# Editing a nanobody against HxsD

The target is the His-Xaa-Ser system protein HxsD from Mucilaginibacter sp. OK283: MNKEEKIYELSGIVLRYLTKKITENLRRLYMDVDFQENNIILTAYFETEPSCIELDLLDDIVTNSMVAIADFSVEARVKLFEDFRYDEKHDDLIFAFFDETEYDYDL

The starting binder is a nanobody (VHH): DVQLVESGGGVVQPGGSLRLSCVASGYITSFRSMGWYRQAPGKEREKVAHIYRRNLFLYADSAKGRFTISRDESKNTVYLQMNSLRPEDTAAYYCRAEDDDTFTDYWGQGTLVTVSS

A model of the two together, with the target as the first chain:
């Protein structure tokens, strides 16, 4: 299995654990895989500083994914969406909250 | 009964690096969060970086890209690797931990970081 196929497989597993864990404050969730360390980094962008409840929901995603992905560790980084750049490179985009300001209406 | 002891502060030139350590004594096995704050003279104390539970890593804008928080659970130790240091990073750096069961805050005594020519 090449790296791209493995990333797809891992993304599909992580995606399963988003159920009931998403609030309006979560704008984007990215995944990056470090194959040298067998570590998965989830990067979560929030619109405003996340509450303790929102952090616990993200921790549930991390923990449940780690149980399901026996060969990899999983961690998350928490950031504010004001710091997000659209030219960032990530292995996959797991979740993006719809943002009407980004929608390209007919010109 | 829980005590946080910081080390690793000192004087360094701009562009340099330091690694801070915070060792928790007393046997609290489940921190809700643990991390670093700093306070420069005449300024309010500000969050730098912390780990929420075990696997969530949070950084203030001022630390982004230059500082890395990590933890060694076997040693009850949290580290702050500070790279590309600037004079504005000069401050007392404090370790903070929050107990998951009691919501009690524990603070270290602080370690001084000075960045100057």

Residues are numbered sequentially along each chain, without an antibody numbering scheme. All structures and outcomes here are computed predictions, untested by experiment.

The site lies mainly on a helical stretch of the target, C52 to M66, and a strand, V74 to L80. It mixes hydrophobic residues with acidic ones such as D56 and D59.

The nanobody meets it chiefly through CDR2. Binder Y52 and R53 engage target D56, binder L56 lies between helix and strand, and binder N55 and F57 form backbone hydrogen bonds to the strand. Each variant is compared with the baseline, the best design so far.

## Variant 1: N to L at position 55

Changing N to L at binder position 55 leaves predicted affinity about the same. Leucine keeps the contact with target V62 and the backbone hydrogen bond to A76, while trading E75 for the hydrophobic M66. Binder D61 also moves away from the like-charged target E82. These shifts bring no net benefit, and the baseline stays.

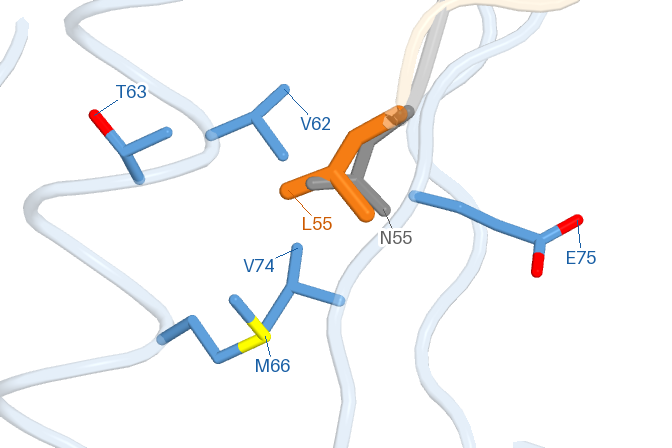
N to L at binder position 55 near target V62, M66 and E75, with the old side chain gray, the new one orange and target residues blue. Throughout, dashed lines are the polar contacts of just the one model drawn; the discussion ignores those that don't recur across predictions.

## Variant 2: L to S at position 56

With L to S at binder position 56, predicted affinity decreases sharply. The leucine nestles among target L55, L58, D59, A76 and V78, bridging helix and strand. Small, polar serine probably leaves this largely hydrophobic pocket unfilled, and the variant has no reliable docked structure.

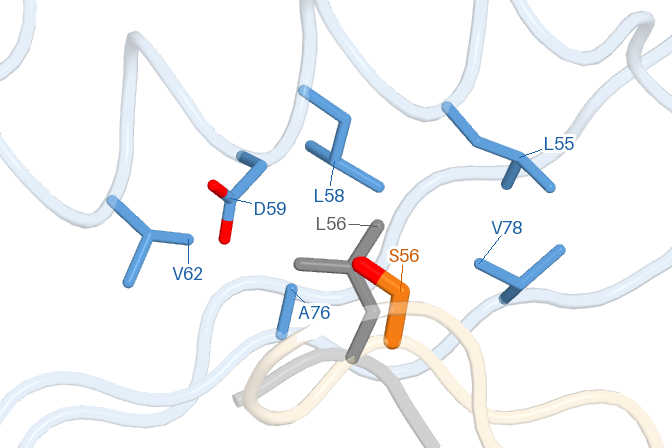
L to S at binder position 56, with target L55, L58, D59, A76 and V78.

## Variant 3: F to L at position 57

F to L at binder position 57 brings a large predicted loss. The phenylalanine rests against target E75 while its backbone bonds to A76 and V78. Leucine could make the same backbone bonds, yet the binder's placement becomes uncertain, suggesting that the ring helps hold this segment in position.

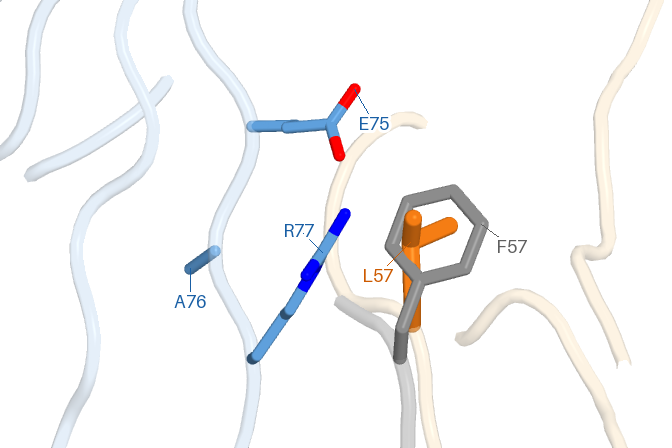
F to L at binder position 57, beside target E75, A76 and R77.

## Variant 4: R to S at position 53

Replacing R with S at binder position 53 greatly decreases predicted affinity. Arginine forms a salt bridge with target D56 and touches D59. Serine has neither the charge nor the reach for that job, which may be why no convincing complex emerges.

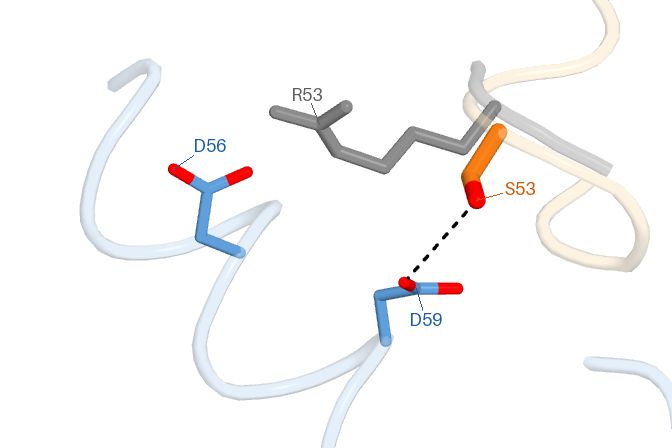
R to S at binder position 53, with target D56 and D59.

## Variant 5: F to V at position 57, L to F at position 58

Together, F to V at binder position 57 and L to F at position 58 produce a large predicted loss. One edit removes the ring beside target E75, and the other adds bulk where leucine meets target V78. The binding geometry is left unresolved, and either edit could be responsible.

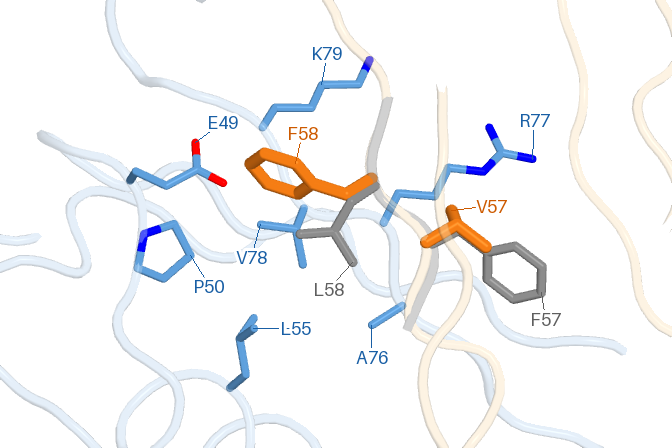
F to V at binder position 57 and L to F at 58, overlaid on the earlier design's pose near target A76, R77 and V78.

## Variant 6: F to H at position 57

Predicted affinity decreases steeply with F to H at binder position 57. Histidine offers a smaller, more polar ring beside target E75, and the variant cannot be placed with confidence. Given the leucine result, this position seems to need both a flat ring and a broad nonpolar surface.

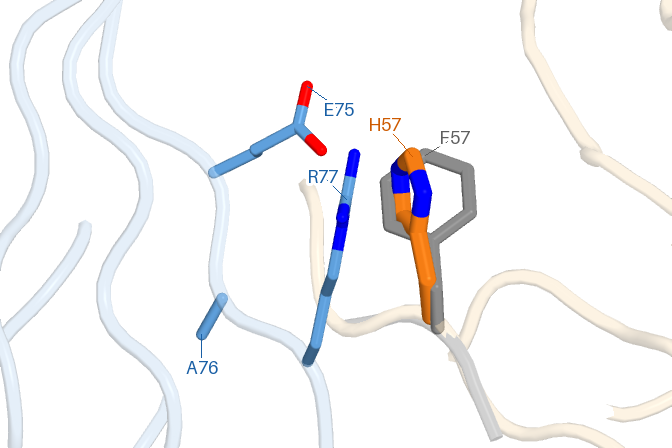
F to H at binder position 57, beside target E75, A76 and R77.

## Variant 7: Y to M at position 52, Y to F at position 59

The binder edits Y to M at position 52 and Y to F at position 59 give a large predicted loss. Y52 lies against target L55 and hydrogen-bonds to D56, whereas Y59 only grazes target V78. With no trustworthy complex to inspect, losing the Y52 ring and its hydroxyl is a plausible cause, though the edits cannot be separated.

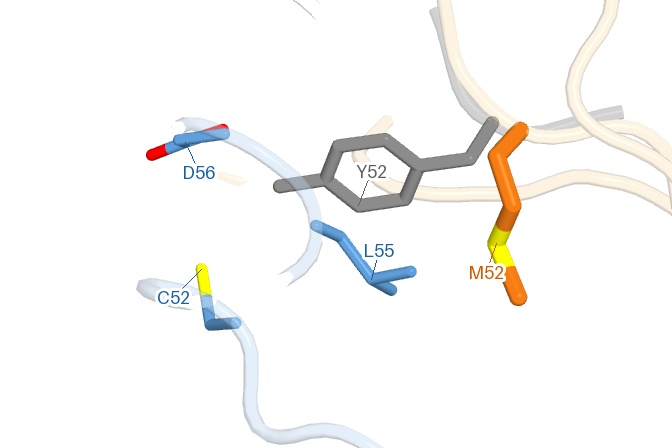
Y to M at binder position 52, with target C52, L55 and D56.

## Variant 8: L to K at position 56, Y to A at position 59

Combining L to K at binder position 56 with Y to A at position 59 decreases predicted affinity greatly, leaving no dependable binding orientation. Although target D59 is nearby, lysine would bring a charge among target L55, L58 and V78, where burying it is probably costly. Removing the binder's Y59 ring may contribute too.

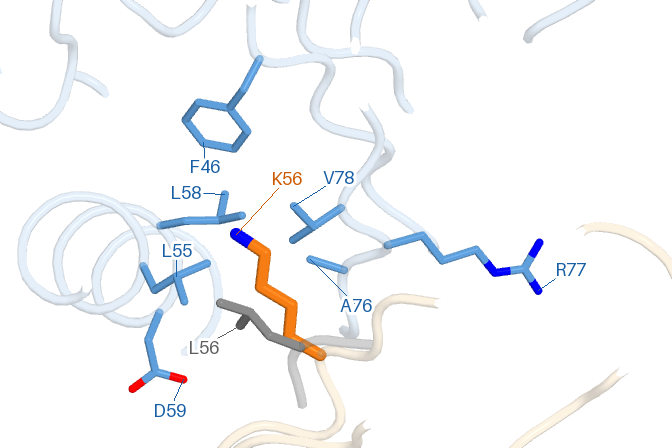
L to K at binder position 56, overlaid on the earlier design's pose among target L55, L58, D59 and V78.

## Variant 9: L to F at position 56

L to F at binder position 56 results in a large predicted loss, and the docking becomes unreliable. Phenylalanine is hydrophobic like leucine, but its rigid ring may not fit between target L58 and V78. Shape appears to matter here as well as chemistry.

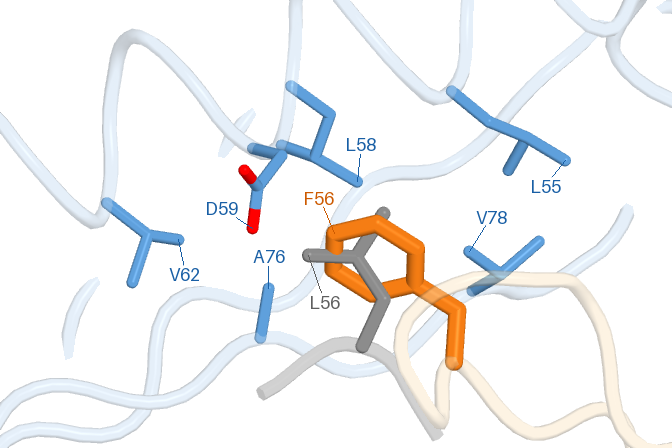
L to F at binder position 56, with target L55, L58, A76 and V78.

## Variant 10: Y to W at position 52, N to Y at position 55

With Y to W at binder position 52 and N to Y at position 55, predicted affinity increases greatly. Tryptophan keeps the contacts with target L55 and D56, including a hydrogen bond to D56, and adds target C52. The new tyrosine gives up target E75 but spans V62, T63 and M66, retaining the backbone bond to A76.

Broader coverage of the helix probably explains the predicted gain, though neither edit can be credited alone. Both enter the baseline.

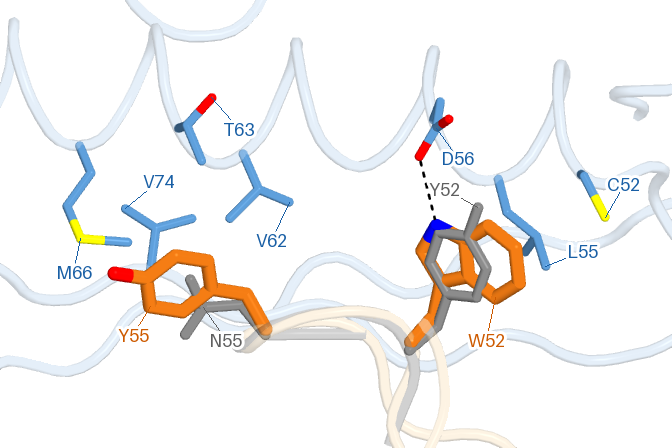
Y to W at binder position 52 and N to Y at 55, with target C52, L55, D56, V62, T63 and M66.

## Variant 11: L to V at position 56

Predicted affinity holds roughly steady with L to V at binder position 56. The shorter valine still touches target L58 and D59 but no longer reaches L55, A76 or V78. Binder D61 also moves away from target E82. A branched aliphatic side chain may be enough with the new aromatic residues in place, but the baseline keeps leucine.

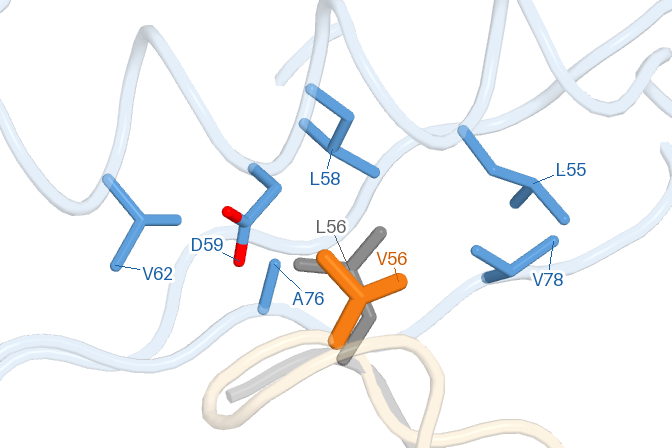
L to V at binder position 56, with target L55, L58, D59, A76 and V78.

## Variant 12: L to R at position 56, L to Y at position 58

A large predicted loss follows L to R at binder position 56 and L to Y at position 58. Arginine would put a bulky, charged group in the pocket between helix and strand, while tyrosine could crowd target V78. Either might account for the lack of a credible complex.

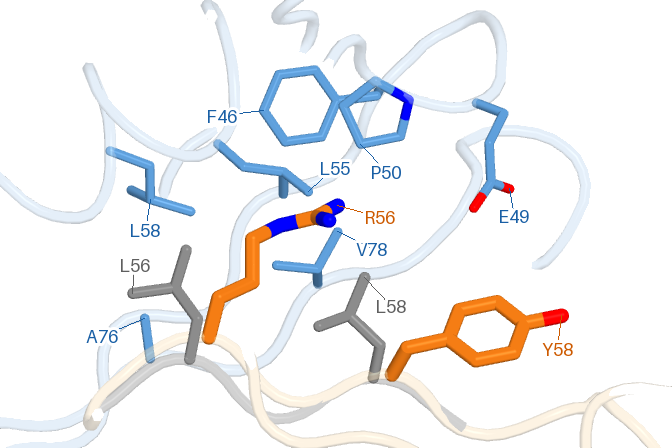
L to R at binder position 56 and L to Y at 58, overlaid on the earlier design's pose near target L55, L58 and V78.

## Variant 13: L to A at position 56, L to S at position 58

Pairing L to A at binder position 56 with L to S at position 58 sharply decreases predicted affinity. Both leucines touch target V78, and shrinking them together strips away much of the binder's nonpolar surface there. That may be why the variant finds no well-defined position.

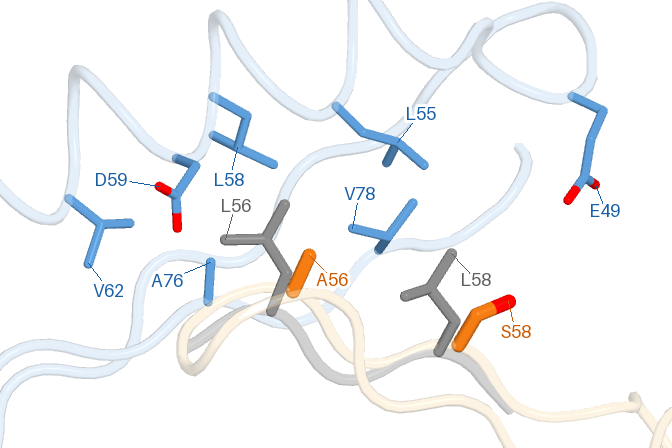
L to A at binder position 56 and L to S at 58, overlaid on the earlier design's pose near target L55, L58 and V78.

## Variant 14: R to I at position 32

R to I at binder position 32, in CDR1, decreases predicted affinity. Arginine only brushes target C52, and isoleucine makes no consistent contact, while binder L58 gains one with target L55. These contacts do not explain the result, though removing a positive charge near an acidic site could matter.

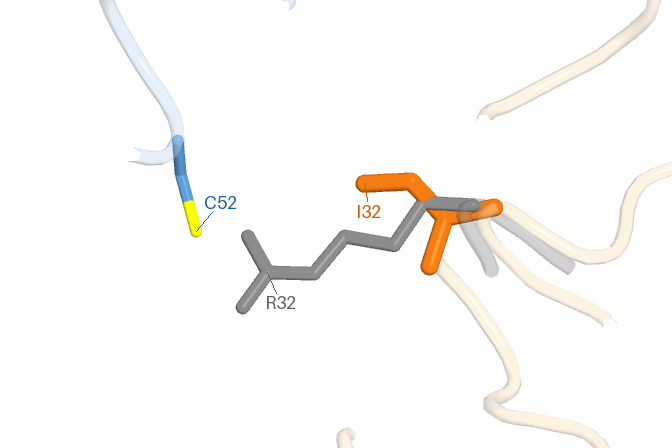
R to I at binder position 32, near target C52.

## Variant 15: L to V at position 58

Changing L to V at binder position 58 yields a predicted gain. Valine keeps the contact with target V78, and neighboring binder Y59 gains a backbone hydrogen bond to that residue. Valine favors strand conformations, so it may help the two backbones pair further. A salt bridge between binder K64 and target D83 is lost, but the variant becomes the baseline.

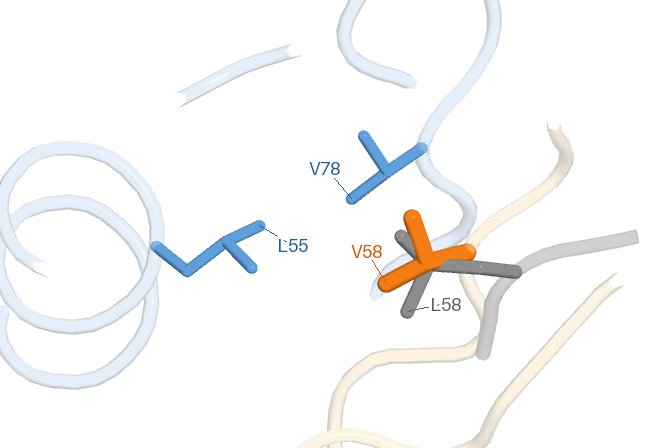
L to V at binder position 58, with target L55 and V78.

## Variant 16: W to L at position 52

Predicted affinity decreases heavily with W to L at binder position 52. Leucine retains only target L55, losing C52 and the hydrogen bond to D56. Binder R32 and R53 pick up contacts with target C52, and R53 with D59, but the salt bridge from binder K47 to target E49 disappears. Binder Y55 also loses target T63, and binder L56 loses target A76. The large ring appears to steady the wider interface.

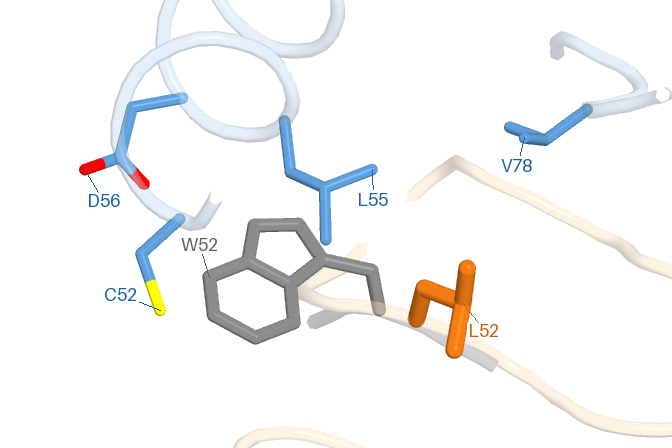
W to L at binder position 52, with target C52, L55 and D56.

## Variant 17: Y to W at position 55

Y to W at binder position 55 gives a predicted loss. Tryptophan preserves the contacts with target V62 and M66 and the backbone bond to A76, but misses T63. Despite its greater size, it seems to match this helix surface less well.

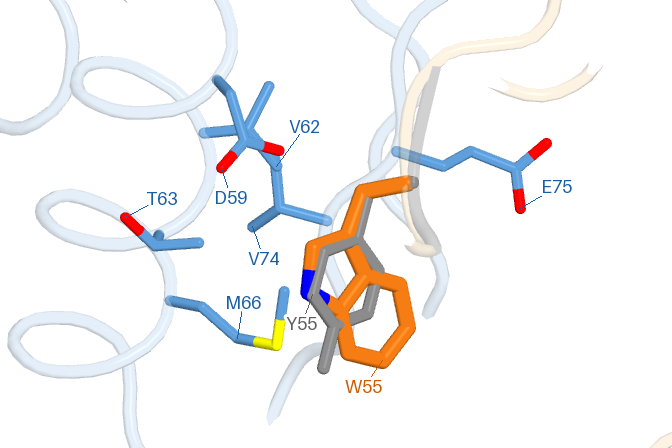
Y to W at binder position 55, with target V62, T63 and M66.

## Variant 18: R to N at position 53

Swapping R for N at binder position 53 causes a large predicted loss. The salt bridge to target D56 gives way to faint contact with D56 and D59, and binder L56 loses touch with target V78. As with serine, a shorter, neutral side chain seems a poor substitute for arginine.

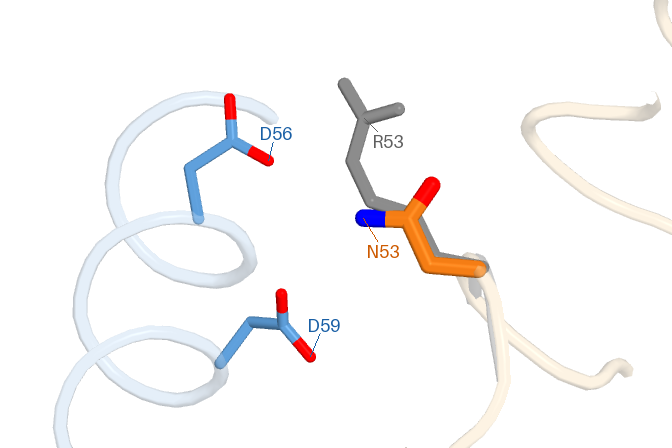
R to N at binder position 53, with target D56 and D59.

## Variant 19: Y to L at position 55

With Y to L at binder position 55, predicted affinity decreases. Leucine keeps target V62, M66 and the backbone bond to A76, but loses T63, even as binder L56 gains contact with target V62. Of the residues tried here, only tyrosine reaches T63, which may explain its advantage.

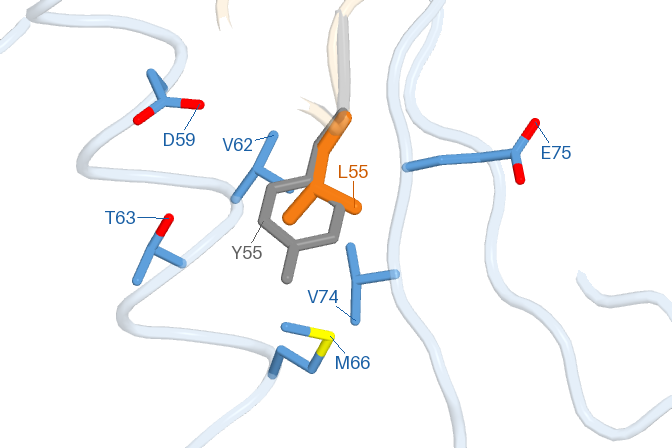
Y to L at binder position 55, with target V62, T63 and M66.

## The best design and what HxsD wants

Variant 15 is the best overall, with a confidently modeled interface and a large predicted gain over the start. It carries Y to W at position 52, N to Y at position 55 and L to V at position 58.

Its sequence is: DVQLVESGGGVVQPGGSLRLSCVASGYITSFRSMGWYRQAPGKEREKVAHIWRRYLFVYADSAKGRFTISRDESKNTVYLQMNSLRPEDTAAYYCRAEDDDTFTDYWGQGTLVTVSS

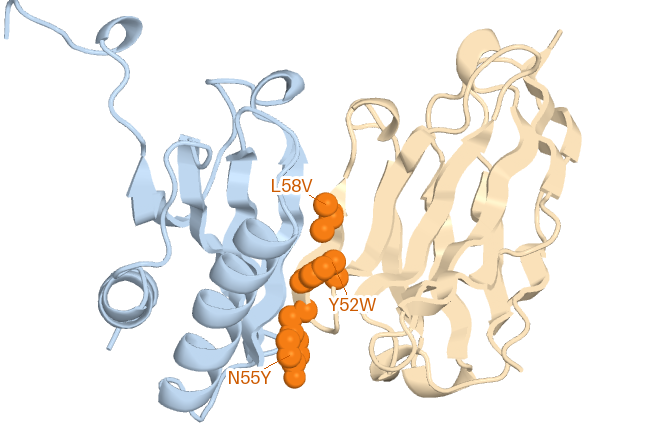
The final complex, with the target pale blue, the binder pale orange and side chains that differ from the start as orange spheres.

The predictions favor a CDR2 that covers the target's helix while pairing with its strand. Along the helix, they favor a large hydrogen-bonding ring at binder position 52 and a positively charged arginine at 53, both engaging target D56. Tyrosine at binder position 55 suits target V62, T63 and M66.

Between helix and strand, binder position 56 does best with leucine or valine. Along the strand, the predictions favor phenylalanine at binder position 57 and valine at 58, with backbone bonds from binder Y55, F57 and Y59 to target A76 or V78.

The changes they disfavor in the binder are losing the ring at 52, neutralizing R53, replacing F57 with smaller or more polar residues, and putting serine or phenylalanine at 56. Isoleucine at 32 also fares worse. Charges at 56 and rings at 58 look risky, although they appear only alongside other edits.